Client: My target is a DinB-like domain-containing protein from Bacteroidota: MESTFEADLWNQFGASVEMLENAISICPDEFWNTEERFWYSAFHCIFFLDYYLSSQPKDFVPPIPFDFSEFEDRMPERVYTKTEILAYLSHCKQKSHDLFQDMNPEKLQNRWINESGSMNYSIFEILIYNLRHVQHHAAQLNLLLRQNTNDAPEWVFRVGEK

My starting design is an 86-residue minibinder: MSKEERREKLERVKELLEEAYEEIEESGDLEAIDALLDEIFEIAGPSLSPARYAAFFMKKLGRELTKEDKKKAVERALKFVEKQLQ

Backbone model:
Amino acid sequence: MESTFEADLWNQFGASVEMLENAISICPDEFWNTEERFWYSAFHCIFFLDYYLSSQPKDFVPPIPFDFSEFEDRMPERVYTKTEILAYLSHCKQKSHDLFQDMNPEKLQNRWINESGSMNYSIFEILIYNLRHVQHHAAQLNLLLRQNTNDAPEWVFRVGEK
Amino acid sequence: MSKEERREKLERVKELLEEAYEEIEESGDLEAIDALLDEIFEIAGPSLSPARYAAFFMKKLGRELTKEDKKKAVERALKFVEKQLQ
């Protein structure tokens, strides 16, 4: 059976999100808030995952208790817990599910344009951009885990595959 | 979705958010609040994204959010809806 572009894209987009989730989930409690700032790298990645998933970027608002630190070139006011970060990732997973459930080739051609106009992409391109960004940070988290613990998550070939 | 249909959804979501705010302020009844959040999530659809996903997240993290965080989340969603109704 032949796959569609949107199905192939979902298989890989979802896999990158799952790899991010797996890295966060296995991070030992004692490594979460160290000088390596595992918690912050996870938060930063998820904040932009959320932003690039927003069909109307000018309306983007992170969920409370998160704020706009990443747009304002500052650290968050406090350390976010693993529970909070995983909940934020769950929020992003719901957004991506809604988006892909209703995806078709015509919608992939719609525009994603940030408020300033400096980013002007098709939905297809911003999804690839977002995937690349998520995998970039997931790889950084995996490296931190390997270097500072005896563990790292398994590779995910497609969303939901072992 | 027609302009009139969108406006009706916005006004209904606004009413539900106001009820949620009152429930958070007065009782903190999680079951009552969750019911309002479910209705907001269903009505708001992806086209009213800030309200939809605020409702999803508040329900998801509910017991971990303070009363003040819940109020802030509803207020932020209300500001979005009120701006859209202008």

How does it sit?

Consultant: All the structures and binding changes here are computer predictions, not lab measurements. The binder's third helix lays Tyr53, Phe56 and Phe57 against a target helix, around His91. Binder Arg52 forms a salt bridge with target Asp98, and the fourth helix rests on a target loop at Ile64.

Client: Binder Leu61 touches target Glu84 and Ala87, and binder Asp69 touches Ile64. Should I prioritize leucine 61 to methionine with aspartate 69 to glutamine?

Consultant: Yes, predicted binding rises, and this mutant becomes the current lead. Both residues keep their partners. Flexible methionine may fit better, or a neutral side chain may suit nonpolar Ile64, but neither mutation is tried alone.

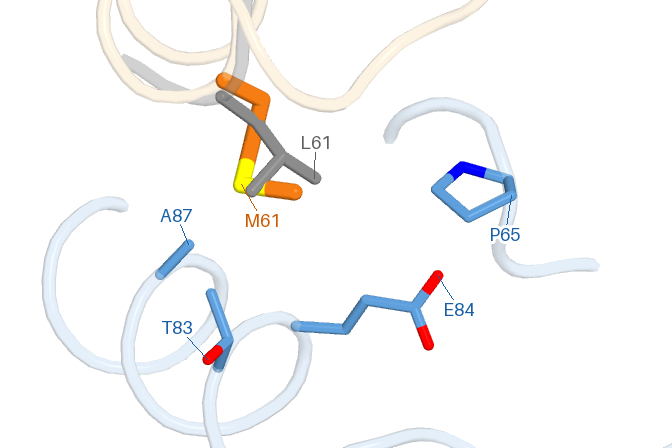
Leucine 61 to methionine near target Glu84 and Ala87, with the old side chain gray, the new one orange and target residues blue. Throughout, dashed lines are the polar contacts of just the one model drawn; the text counts only contacts that most of the models share.

Client: Tyr53 lies against target His91, Gln94 and Lys95 and hydrogen-bonds to Asp98, while Phe56 meets Ser90, His91 and Gln94. How is binding after tyrosine 53 to tryptophan and phenylalanine 56 to isoleucine?

Consultant: Probably far weaker, with no reliable bound arrangement predicted. Tryptophan lacks tyrosine's hydroxyl and isoleucine lacks a flat ring, so either could spoil the fit.

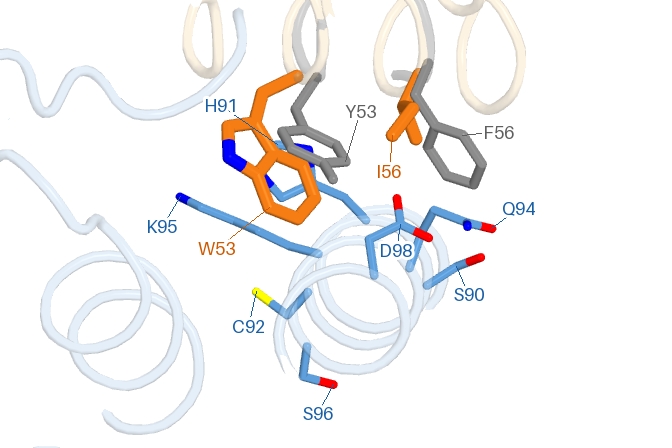
Tyrosine 53 to tryptophan and phenylalanine 56 to isoleucine, laid onto the earlier pose near target His91, Gln94 and Asp98.

Client: Arg52 pairs with target Asp98, and Phe57 nestles among target Pro63, Pro65, Phe66, Ala87, Tyr88 and His91. Are arginine 52 to glutamate and phenylalanine 57 to valine tolerated?

Consultant: No, predicted affinity drops sharply, and the binder's placement becomes uncertain. Glutamate probably repels Asp98, and valine may leave a largely hydrophobic pocket underfilled.

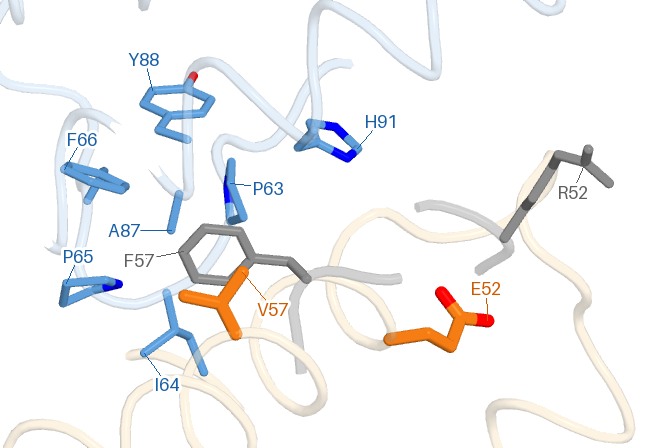
Phenylalanine 57 to valine and arginine 52 to glutamate, with target Phe66, Tyr88 and His91.

Client: Binder Lys72 rests on target Ile64. Should I prioritize lysine 72 to methionine?

Consultant: Not by itself, as predicted binding falls. Methionine still touches Ile64, so the contacts don't explain the loss.

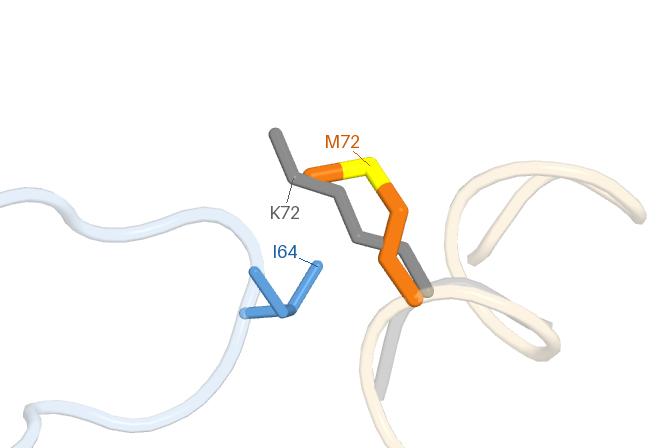
Lysine 72 to methionine beside target Ile64.

Client: Binder Pro50 has no steady partner, while Phe56 covers target Ser90, His91 and Gln94. How is binding after proline 50 to asparagine and phenylalanine 56 to threonine?

Consultant: It is expected to be much poorer, and no convincing complex emerges. Small, polar threonine probably cannot replace the ring's packing, though the other mutation may contribute.

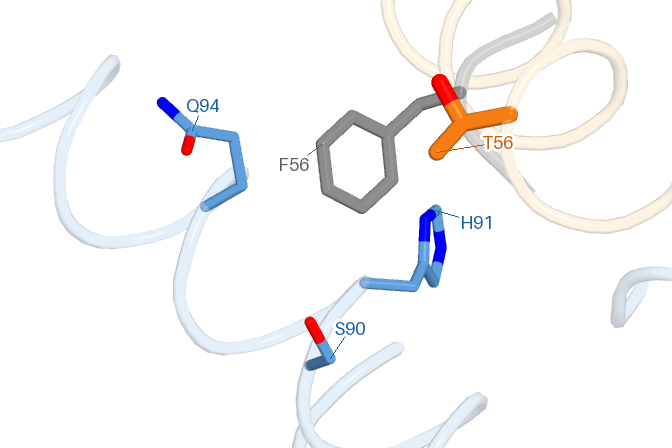
Phenylalanine 56 to threonine near target Ser90, His91 and Gln94.

Client: Tyr53 hydrogen-bonds to target Asp98, and Lys72 touches Ile64. Are tyrosine 53 to asparagine and lysine 72 to leucine tolerated?

Consultant: No, much of the computed affinity is lost, along with any dependable pose. Asparagine is probably too short to reach Asp98 while covering the target helix, but leucine's share is unknown.

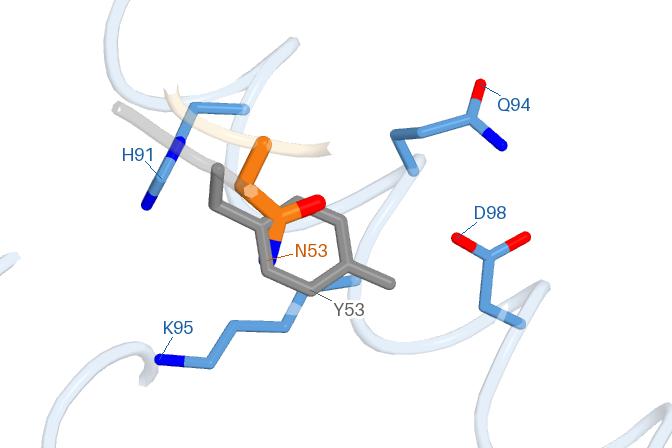
Tyrosine 53 to asparagine near target His91, Gln94, Lys95 and Asp98.

Client: Should I prioritize tyrosine 53 to lysine with glutamate 64 to leucine? That replaces the same ring and a binder loop residue touching target Thr83.

Consultant: No, predicted binding falls steeply, leaving the contacts uncertain. Lysine removes the aromatic packing and may be repelled by target Lys95, although the loop mutation could also matter.

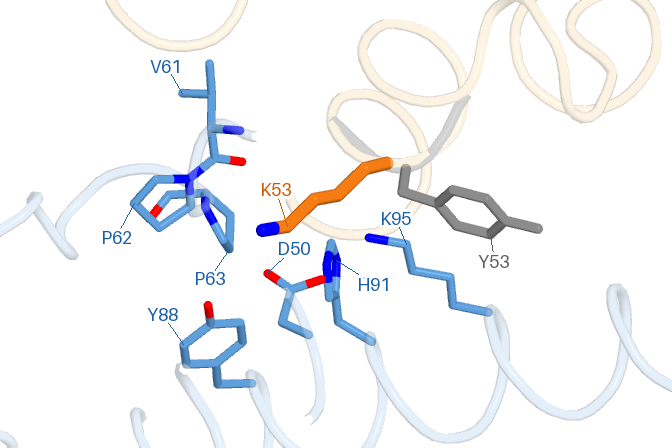
Tyrosine 53 to lysine, laid onto the earlier pose near target Tyr88, His91 and Lys95.

Client: Binder Lys60 grazes target Ala87 and Ser90, and Gln69 sits on Ile64. How is binding after lysine 60 to histidine and glutamine 69 to leucine?

Consultant: It is predicted to be far weaker, with no trustworthy placement. Histidine may fit awkwardly, or position 69 may need a polar group, but these modest contacts hardly explain so large a loss.

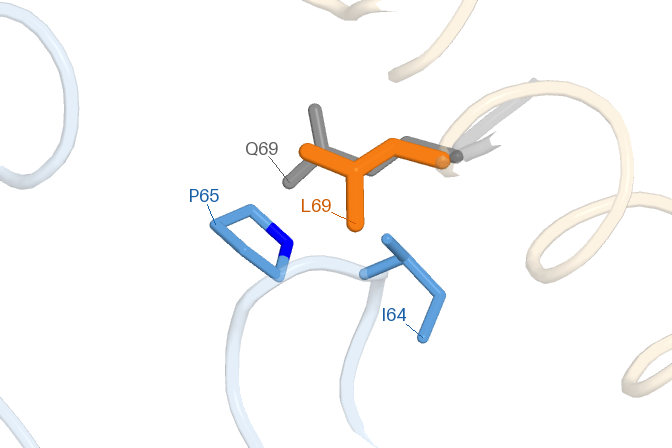
Glutamine 69 to leucine near target Ile64 and Pro65.

Client: In the current lead, loop residue Pro46 makes no lasting target contact. Is proline 46 to tyrosine tolerated?

Consultant: No, modelled affinity declines. Tyrosine reaches target Leu99, but binder Arg76 loses its packing against target Val61. The bulkier residue may shift the binder at a cost elsewhere.

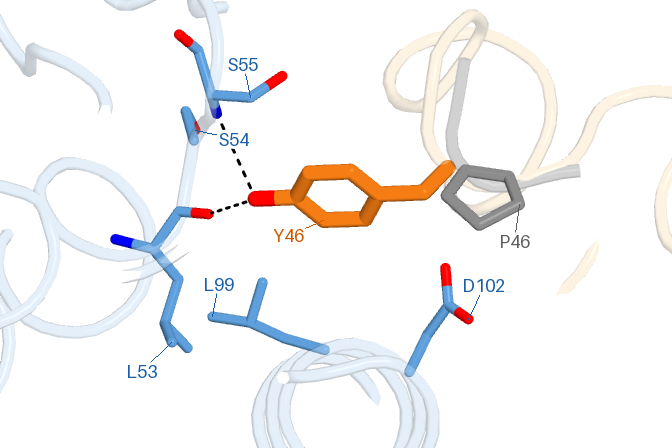
Proline 46 to tyrosine near target Leu99 and Asp102.

Client: Arg76 lies along target Val61 and Ile64 and hydrogen-bonds to the backbone of Pro62. Should I prioritize arginine 76 to tyrosine?

Consultant: No, this mutation alone greatly weakens predicted binding, and no clear pose remains. Arginine offers a long stem for packing and a tip that donates hydrogen bonds, a geometry tyrosine probably cannot copy.

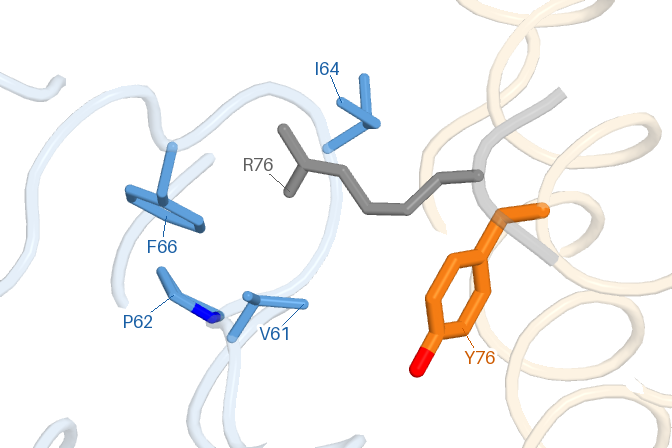
Arginine 76 to tyrosine near target Val61, Pro62 and Ile64.

Client: Binder Ala73 also touches target Ile64. How is binding after alanine 73 to serine?

Consultant: Better, by prediction, so this becomes the current lead. Serine keeps the contact, probably because it is still small. No new interaction accounts for the gain.

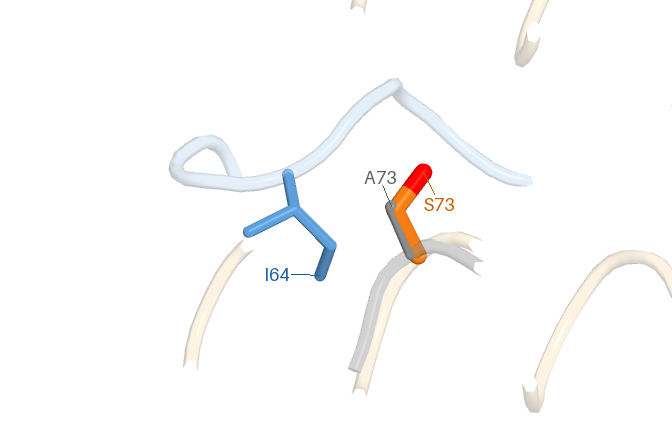
Alanine 73 to serine beside target Ile64.

Client: Arg52 bridges to target Asp98, and Phe56 meets Ser90, His91 and Gln94. Are arginine 52 to lysine and phenylalanine 56 to asparagine tolerated?

Consultant: No, expected affinity falls a long way, and the binder cannot be placed reliably. Lysine preserves the charge, which casts suspicion on the lost ring, though arginine's shape may matter too.

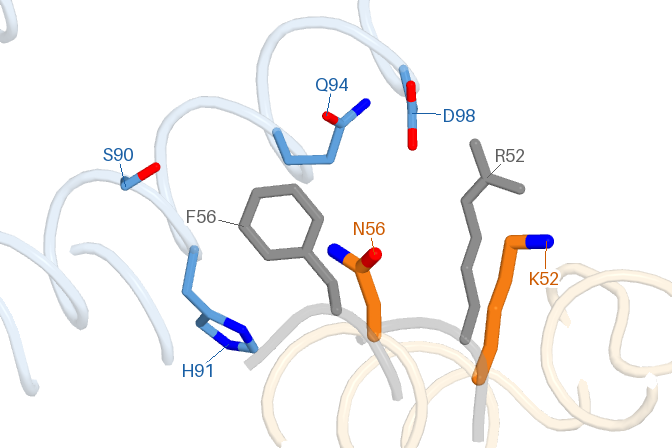
Phenylalanine 56 to asparagine and arginine 52 to lysine near target His91, Gln94 and Asp98.

Client: Gln69 and Arg76 both touch target Ile64, and Arg76 also holds Val61 and Pro62. Should I prioritize glutamine 69 to leucine with arginine 76 to isoleucine?

Consultant: No, computed binding is much weaker, with no settled arrangement. Isoleucine's side chain cannot make the hydrogen bond to Pro62. However, Leu69 also appears in an earlier losing mutant, so either could be responsible.

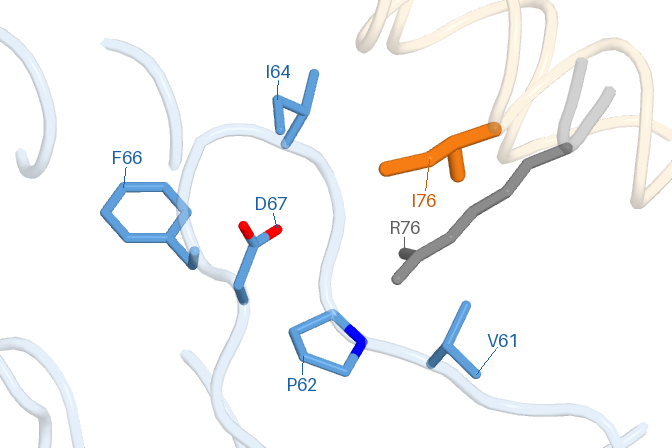
Arginine 76 to isoleucine near target Val61, Pro62 and Ile64.

Client: Pro50 now brushes target Asp59, and Lys72 still meets Ile64. How is binding after proline 50 to lysine and lysine 72 to methionine?

Consultant: It is predicted to improve, and both mutations join the current lead. Lys50 hydrogen-bonds to the backbone of Asp59, while Met72 stays on Ile64. Binder Tyr53, Met61 and Glu64 gain packing against target Asp98, Pro65 and Thr83, respectively. In exchange, binder Phe57 leaves Pro65, Ser73 leaves Ile64, and Lys60 loses a hydrogen bond to target Ser90. Since Met72 alone does worse in an earlier lead, Lys50 plausibly drives the gain, though the combination may matter.

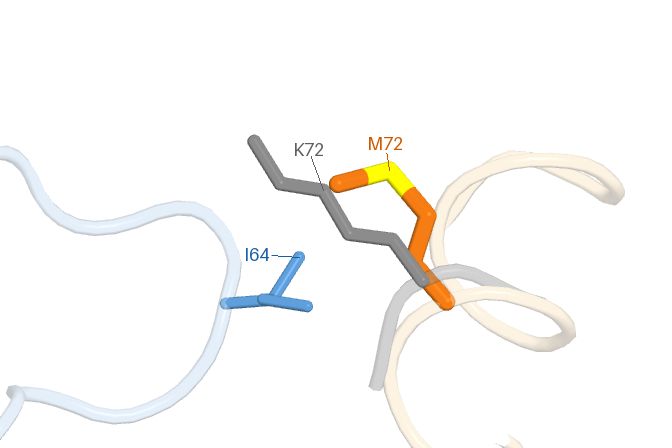
Lysine 72 to methionine, with target Ile64.

Client: Binder Ser49 and Gln84 have no consistent target contacts. Are serine 49 to glycine and glutamine 84 to glutamate tolerated?

Consultant: Yes, and predicted affinity even improves, making this the current lead. Neither new residue steadily touches the target, so the contacts offer no explanation.

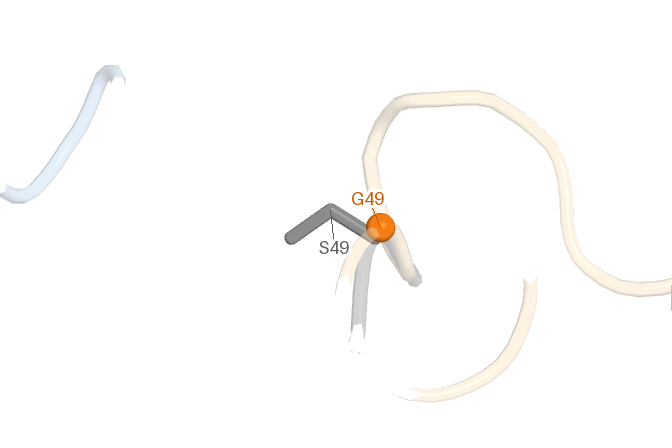
Serine 49 to glycine, with no target residue close enough to draw.

Client: Which design is best overall?

Consultant: That last mutant, which is predicted to bind far better than the start and has a confidently modelled interface. It carries Gly49, Lys50, Met61, Gln69, Met72, Ser73 and Glu84: MSKEERREKLERVKELLEEAYEEIEESGDLEAIDALLDEIFEIAGPSLGKARYAAFFMKKMGRELTKEQKKMSVERALKFVEKELQ

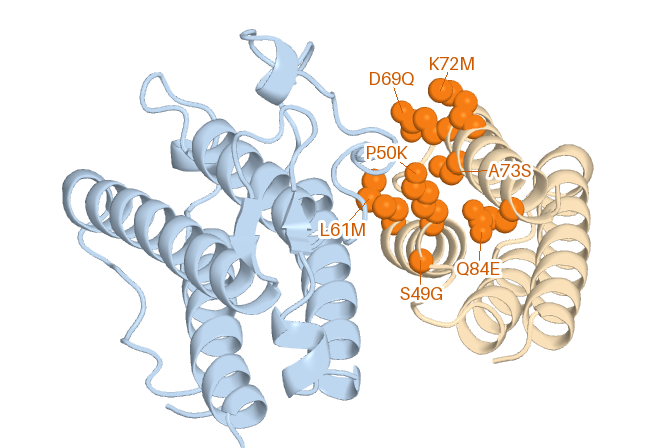
The final complex, with the target pale blue, the binder pale orange and side chains that differ from the start as orange spheres.

Client: What does this target want from a binder?

Consultant: The predictions favor an aromatic core on the binder: Tyr53 reaching target Asp98, Phe56 against the target helix, and Phe57 between helix and loop. Around it they favor long, positive side chains, with Arg52 pairing with Asp98, and Lys50 and Arg76 hydrogen-bonding to the target loop's backbone. Binder Met61 suits the patch by target Ala87, while neutral Gln69 and small Ser73 suit the area around Ile64.

They disfavor replacing Arg76, putting tyrosine at binder position 46, or adding Met72 alone. Mutants that alter the aromatic core or Arg52, or introduce Leu69, also fare badly, though each carries two mutations, so individual blame is less certain.